The target is the copper homeostasis periplasmic binding protein CopC from Neisseriales.

Target sequence: MNRRHDRMVRRDASRVAQRNALTPLQETIMKSIRATLALAAATLMLAAGLAQAHAHPHEQNPAPDSTVSAPQEVRIAYTEALEASLSSIKVSDSSGKTLADKSVIDAQDHKVLHLPLPQLAAGQYTVQWVAVAEDGHRTTGKYSFTVK

Starting minibinder sequence: DDEYEDDDEYYTEKDRRFHRRKFRRYQRQYRKYGPESYYSNPLFRRFIRFFRRKYPEDYYAAQ

This is the structural model for those sequences.
Amino acid sequence: MNRRHDRMVRRDASRVAQRNALTPLQETIMKSIRATLALAAATLMLAAGLAQAHAHPHEQNPAPDSTVSAPQEVRIAYTEALEASLSSIKVSDSSGKTLADKSVIDAQDHKVLHLPLPQLAAGQYTVQWVAVAEDGHRTTGKYSFTVK
Amino acid sequence: DDEYEDDDEYYTEKDRRFHRRKFRRYQRQYRKYGPESYYSNPLFRRFIRFFRRKYPEDYYAAQ
């Protein structure tokens, strides 16, 4: 009852205020524009959400492509906290032989992996890593360093 | 040349078993504490979105 009366009153007021009021076609166009903008905004938020939470290294020691002496570990700090049981670091020599693969997550900072190293001879070494963020996303990468 | 790679396509059976267990823990949490446990926890929401996308058969079988 009141809804029909309210609707009729609003319609009449709209017709009286023509200079600053939208015509029925303009109201339809404005609704379509608003719906399109809302859909575009929702799409952008979904895309941004899809890009979140991938773990990336932001600090590596030894650094990529560096030359160091007697490194005791490979340490990688990531941008996201990791799932310890699914994340790892491996080090291989130039022939592809694995020299270390028993990496552990840092007890105080779950963004950090440590891989203890044996004593390494002079030469080039390859680091391969797997990082699984707490939201499930997996990334991998590799780099090298040289021991002098 | 130390570029990392997004590897959404390279998941193992160990990964699947781990994530299925995590999904079941979140389902129990949701049943016990209600929808607030989901809506107030961004990691819960992000994980469920990931799990539905990566393991749709496991997700929909649990519905």

All structures and binding effects described here are computed predictions, not measurements, and may be mistaken.

The first variant carries F50T. Phe50, in the binder's third helix, rests against Gly136 and His137 of the target. Predicted binding is much weaker, and the variant cannot be placed reliably on the target. Threonine is far smaller than phenylalanine and, in this sequence context, may leave too much of the patch uncovered. The starting design remains the parent sequence.

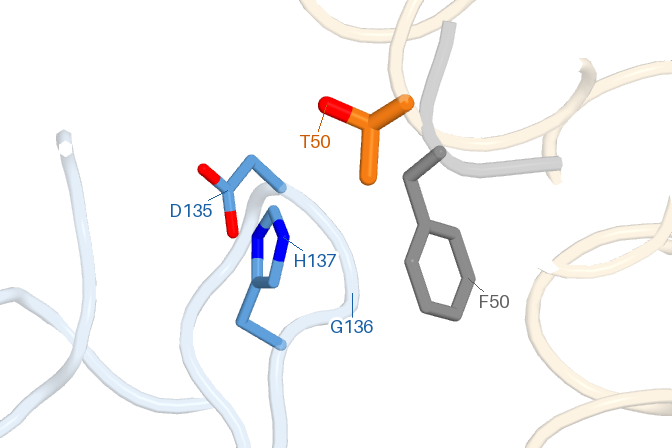
F50T is shown on the parent's pose near target Asp135, Gly136 and His137, with the old side chain gray, the new one orange and target residues blue. Dashes in these pictures mark polar contacts in a single prediction; only those that persist from model to model count as bonds in the text.

D15E alters a first-helix aspartate that forms a salt bridge with the target's Arg138. The change is expected to enhance affinity. Glu15 keeps the bridge and also touches target Leu86. Elsewhere, binder Glu3 gains backbone pairing with target Lys142, while binder Tyr10 loses its backbone hydrogen bond to Arg138. The extra methylene group probably lets one side chain serve both a charged and a nonpolar neighbor. This variant becomes the parent sequence.

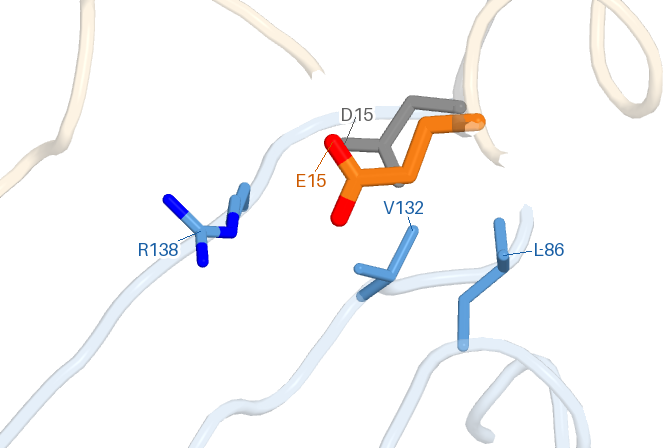
D15E is shown with target Leu86, Val132 and Arg138.

Y11H+K14H changes two binder residues together. Tyr11, in a loop, lies against target Arg138 and hydrogen-bonds to its backbone; Lys14, in the first helix, bonds to the backbone of target Ser85 and touches Leu86. Computed binding goes down sharply, and no dependable binding mode emerges. Histidine is shorter than either residue and may fail to reach their partners, but the two effects cannot be separated. Neither change is kept.

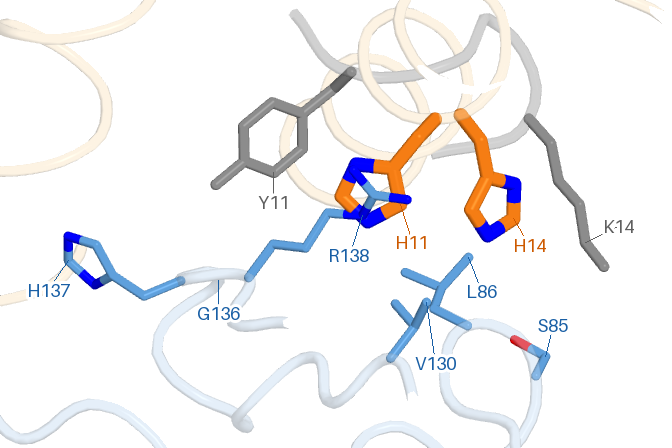
Y11H+K14H is overlaid on the parent's pose, with target residues including Ser85, Leu86 and Arg138.

In E3D+E15R, the residues replaced are the binder's strand residue Glu3, paired through its backbone with target Lys142, and Glu15, which contacts target Leu86 and Arg138. Predicted affinity decreases greatly, leaving the position of the binder uncertain. Arginine at position 15 would replace attraction to Arg138 with repulsion, a plausible cause, although aspartate's poor fit to strands could also contribute. The parent sequence stands.

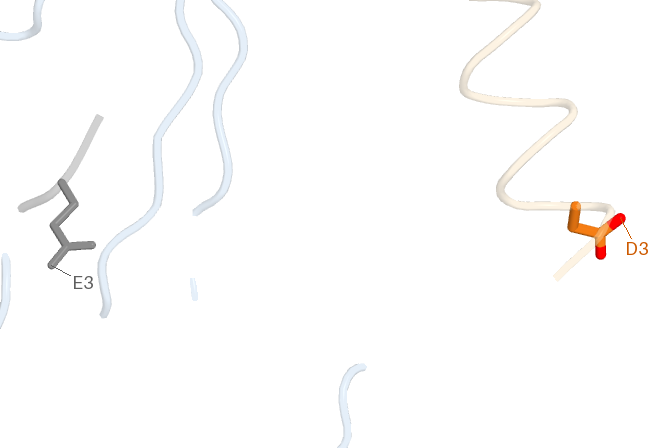
E3D is shown on the parent's pose, with no target residue near enough to draw.

K22N replaces a first-helix lysine that forms a salt bridge with target Glu83 and a hydrogen bond to the backbone of Glu134. This change is expected to reduce affinity severely, and it yields no trustworthy model of the complex. Asparagine is short and neutral, so it probably lacks both the reach and the charge that this acidic site calls for. Lys22 stays.

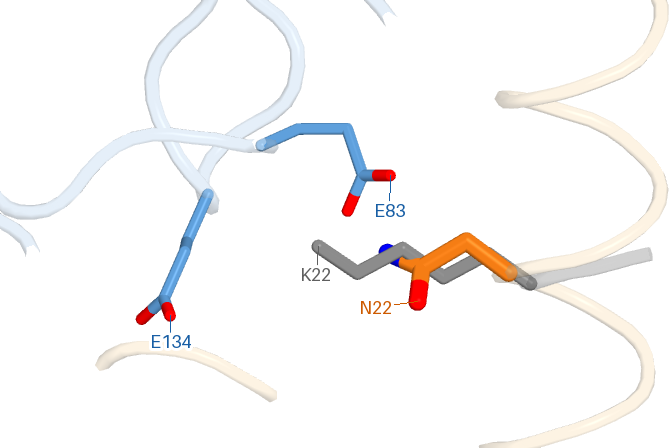
K22N is shown with target Glu83 and Glu134.

F18Y adds a hydroxyl group to Phe18, whose ring extends from the first helix to lie against target Glu83 and Leu86. Predicted binding is weaker. Tyr18 keeps both contacts and adds a hydrogen bond to Glu83, but the binder shifts: its Glu3 loses the pairing with target Lys142, and its Tyr4 loses packing against target His56 and Pro57. Accommodating the new bond apparently costs more along the strand than it gains locally, and the change is dropped.

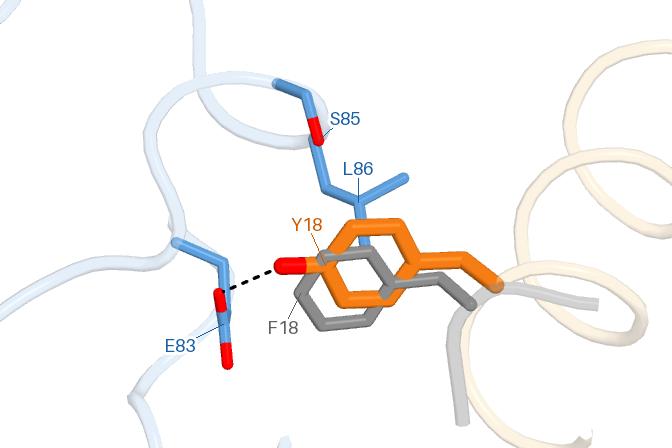
F18Y is shown with target Glu83, Ser85 and Leu86.

Near the binder's amino terminus, D2A replaces a loop aspartate that only grazes target Lys142. Computed binding goes up. Ala2 settles against target Pro64, and other contacts appear: binder Asp6 hydrogen-bonds to target His56, binder Asp7 touches target Thr140, and binder Tyr11 bonds to the backbone of target Gly136. A small nonpolar group probably suits the proline surface better than a carboxylate that had little to do. The variant is the new parent sequence.

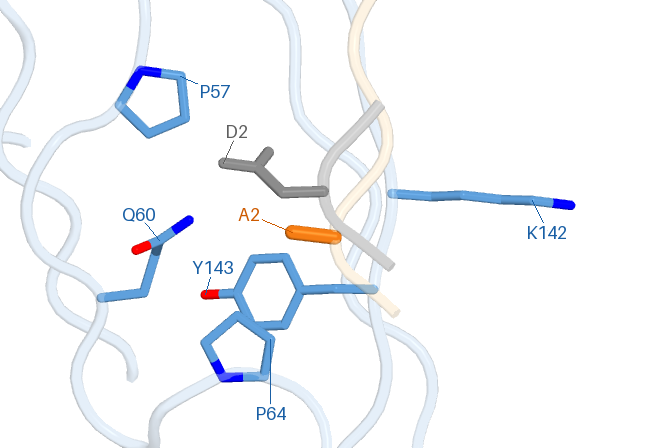
D2A is shown with target residues including Pro64, Lys142 and Tyr143.

E5R reverses the charge of Glu5, a binder strand residue paired through its backbone with target Thr140. Predicted affinity is essentially unchanged. Arg5 retains the pairing, while other contacts are reshuffled: binder Asp6 switches its hydrogen bond from target His56 to His54, for example, and binder Arg46 loses a salt bridge to target Glu80. Because position 5 binds through its main chain, its charge seems to matter little. The parent sequence keeps Glu5.

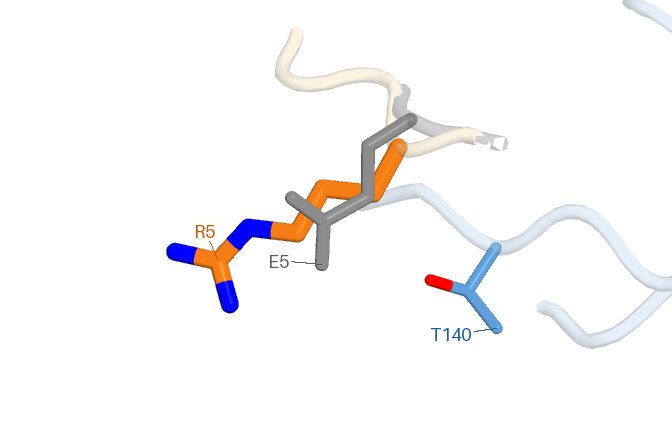
E5R is shown with target Thr140.

In the binder's third helix, L43F replaces a leucine that nestles against target Glu134 and Asp135. Computed binding goes down steeply. Phe43 makes only glancing contact with Glu134 and no longer rests on Asp135. The larger, rigid ring probably cannot fit against this target loop as the branched leucine does, so Leu43 is retained.

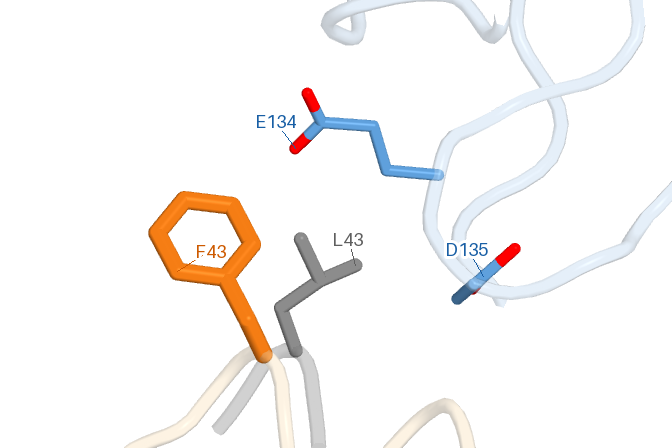
L43F is shown with target Glu134 and Asp135.

E5Y returns to the binder's Glu5 and its backbone pairing with target Thr140. The change is expected to have little effect on affinity. Tyr5 makes the same pairing and adds nothing else. Acidic, basic and aromatic residues perform alike here, which supports the idea that the backbone does the work. The change is not adopted.

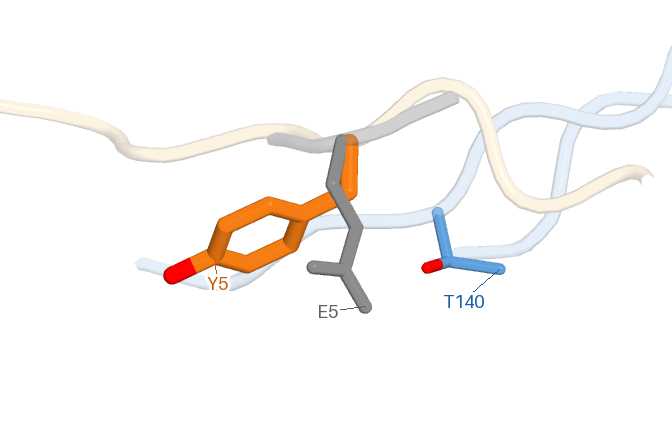
E5Y is shown beside target Thr140.

F50T+R53H alters two residues of the binder's third helix. Phe50 at this stage covers target Asp135, Gly136 and His137, and Arg53 hydrogen-bonds to His137. Predicted affinity increases. Thr50 still touches Gly136 and His137, and it forms hydrogen bonds to His137 and the backbone of Asp135, whereas His53 has no lasting target contact. Binder Asp8 now also engages His137, and binder Tyr10 leans on target Arg138, although Asp6 and Tyr11 of the binder lose hydrogen bonds.

F50T alone was strongly unfavorable in the predictions, so its effect evidently depends on context. Removing Arg53 may free His137 for new partners, but the parent sequence has also acquired D15E and D2A since then, and neither change in this pair can be credited alone. Both are carried forward.

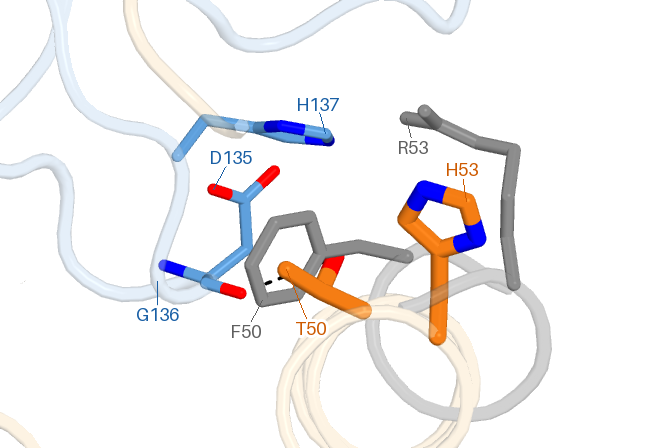
F50T+R53H is shown with target Asp135, Gly136 and His137.

Y11R replaces the binder's loop residue Tyr11, which now has no persistent contact with the target. Predicted binding is far weaker, with no well-defined docking position. Lost contacts cannot explain this. An arginine close to target Arg138 may be repelled, or the tyrosine may help to shape the binder's own loop. Tyr11 is kept.

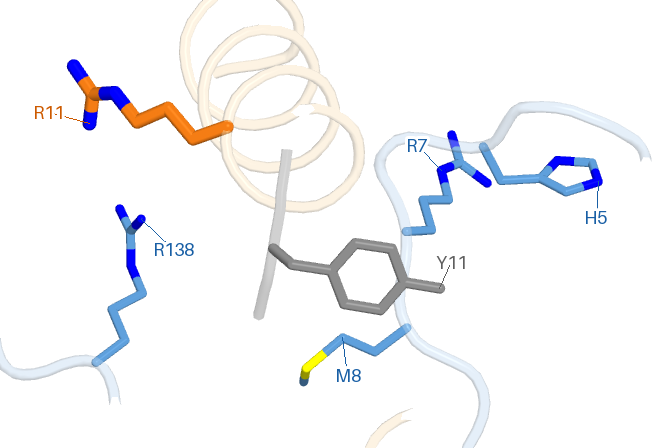
Y11R is overlaid on the parent's pose, with target His5, Arg7, Met8 and Arg138.

E13W changes a first-helix glutamate that likewise makes no regular contact with the target. Predicted affinity decreases markedly, and the arrangement of the complex becomes uncertain. The contacts again offer no explanation, though a bulky indole in place of a charged side chain could disturb the start of the helix. The variant is set aside.

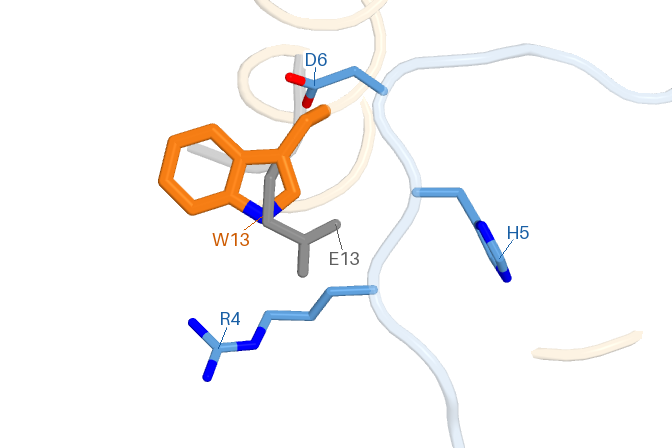
E13W is overlaid on the parent's pose, with target Arg4, His5 and Asp6.

F51Y modifies Phe51, a residue of the binder's third helix with no sustained target contact. Computed binding stays about level. Tyr51 does not engage the target either, and retaining the ring presumably preserves any role within the binder. The parent sequence is unchanged.

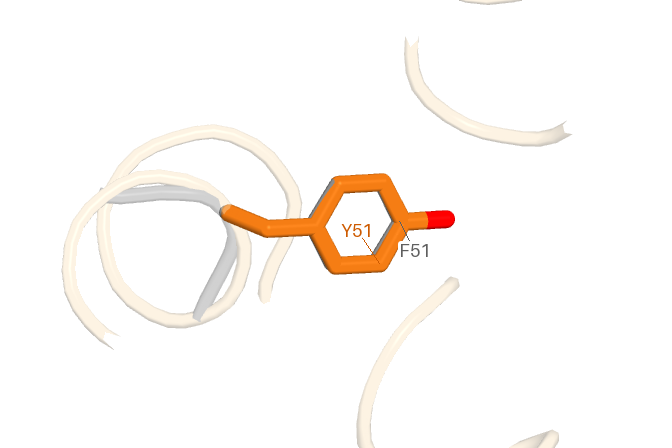
F51Y is shown with the parent overlaid on the variant's pose and no target residue close enough to draw.

Y10P replaces the binder's loop residue Tyr10, which lies against target Arg138. The change is expected to reduce affinity. Pro10 only brushes the arginine and the binder moves, so that its Asp7 loses contact with target Thr140 and its Asp8 loses hydrogen bonds to target His54 and His137. Proline removes the aromatic surface and constrains the backbone, which probably misaligns the neighboring aspartates. Tyr10 remains.

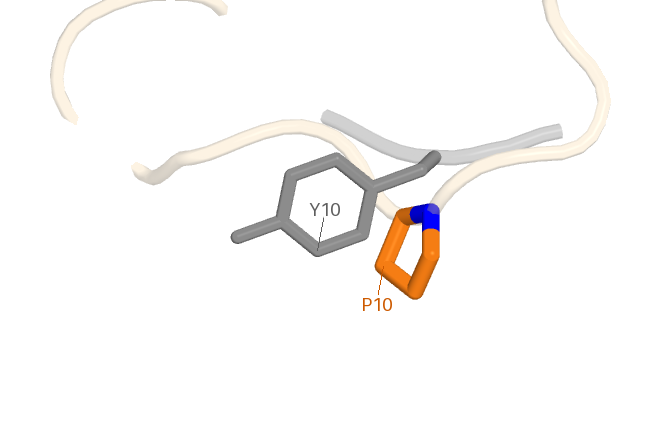
Y10P is shown with the parent overlaid on the variant's pose and no target residue within drawing range.

E3R reverses the charge of the binder's Glu3, whose strand backbone pairs with target Lys142. Predicted binding is about the same. Arg3 preserves the pairing and adds a salt bridge to target Asp65. An exposed ion pair may gain little over the interactions each partner already has with water, and the change is not retained.

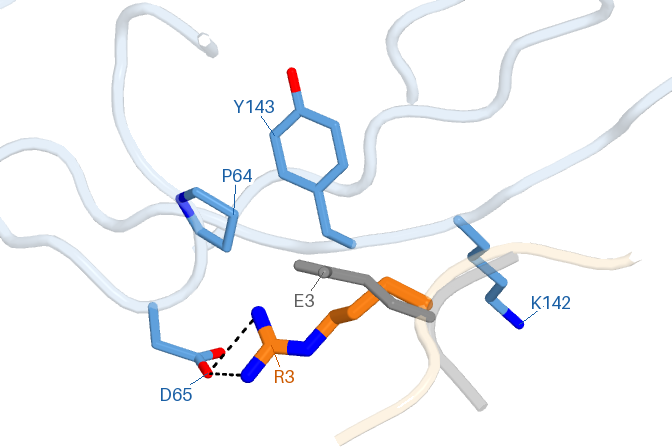
E3R is shown with the parent overlaid on the variant's pose, near target Pro64, Asp65, Lys142 and Tyr143.

K54R replaces a third-helix lysine that hydrogen-bonds to the backbone of target Gly136. Predicted binding is stronger. Arg54 keeps that bond, while binder Thr50 gains packing against target Asp135 and binder Arg46 loses it. The guanidinium group may meet the backbone carbonyl with better geometry, although such similar contacts do not fully explain the gain. The change is kept.

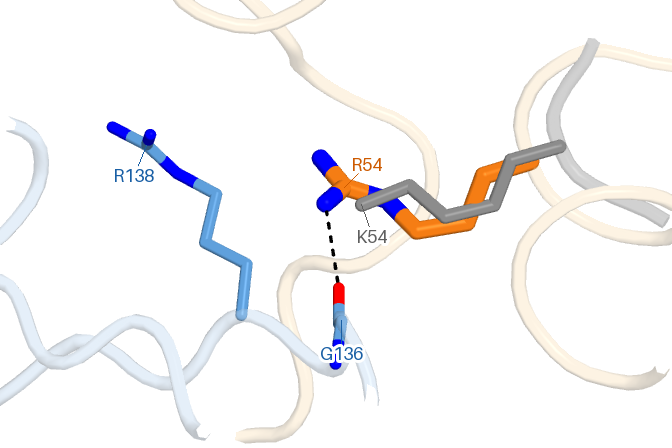
K54R is shown with target Gly136 and Arg138.

This last variant is the best design overall, combining D2A, D15E, F50T, R53H and K54R. Its interface is modelled with confidence, and its predicted binding is much stronger than that of the starting design.

Final sequence: DAEYEDDDEYYTEKERRFHRRKFRRYQRQYRKYGPESYYSNPLFRRFIRTFRHRYPEDYYAAQ

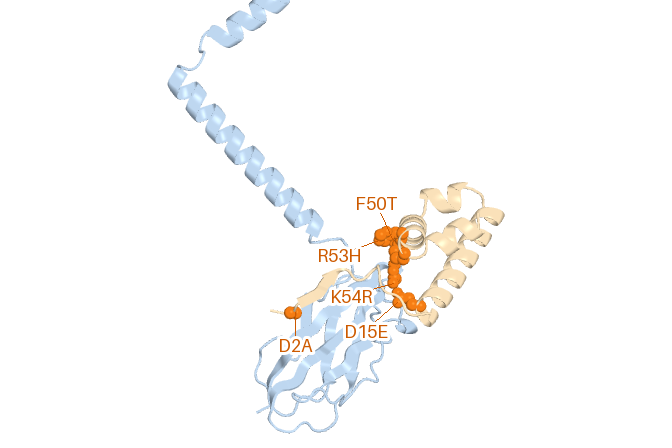
The final complex is shown with the target pale blue, the binder pale orange and the side chains that differ from the start as orange spheres.

The predictions favor a binder that pairs its backbone, at positions 3, 5 and 7, with the target strand bearing Lys142, Thr140 and Arg138. Side chains at 3 and 5 have some latitude, while alanine is preferred to aspartate at 2. In the final model, binder Tyr4 covers target His56, Pro57 and Trp129, and binder Asp8 links target His54 and His137. Target Arg138 is best met by acidic residues at binder positions 7 and 15, with glutamate preferred at 15, and by an aromatic ring at 10. Around target Glu83 and Leu86, the favored binder residues are phenylalanine at 18 and a long, positive side chain at 22. The target segment from Glu134 to His137 is matched by leucine at 43, arginine at 54, and threonine at 50 when accompanied by His53.

The predictions disfavor added positive charge near target Arg138, proline at binder position 10, a short neutral residue at 22, and added bulk at 13, 18 or 43. They also favor keeping Tyr11 and Glu13, though neither holds a steady target contact. An extra hydrogen bond or salt bridge does not by itself improve predicted affinity, especially if it pulls the rest of the interface out of place.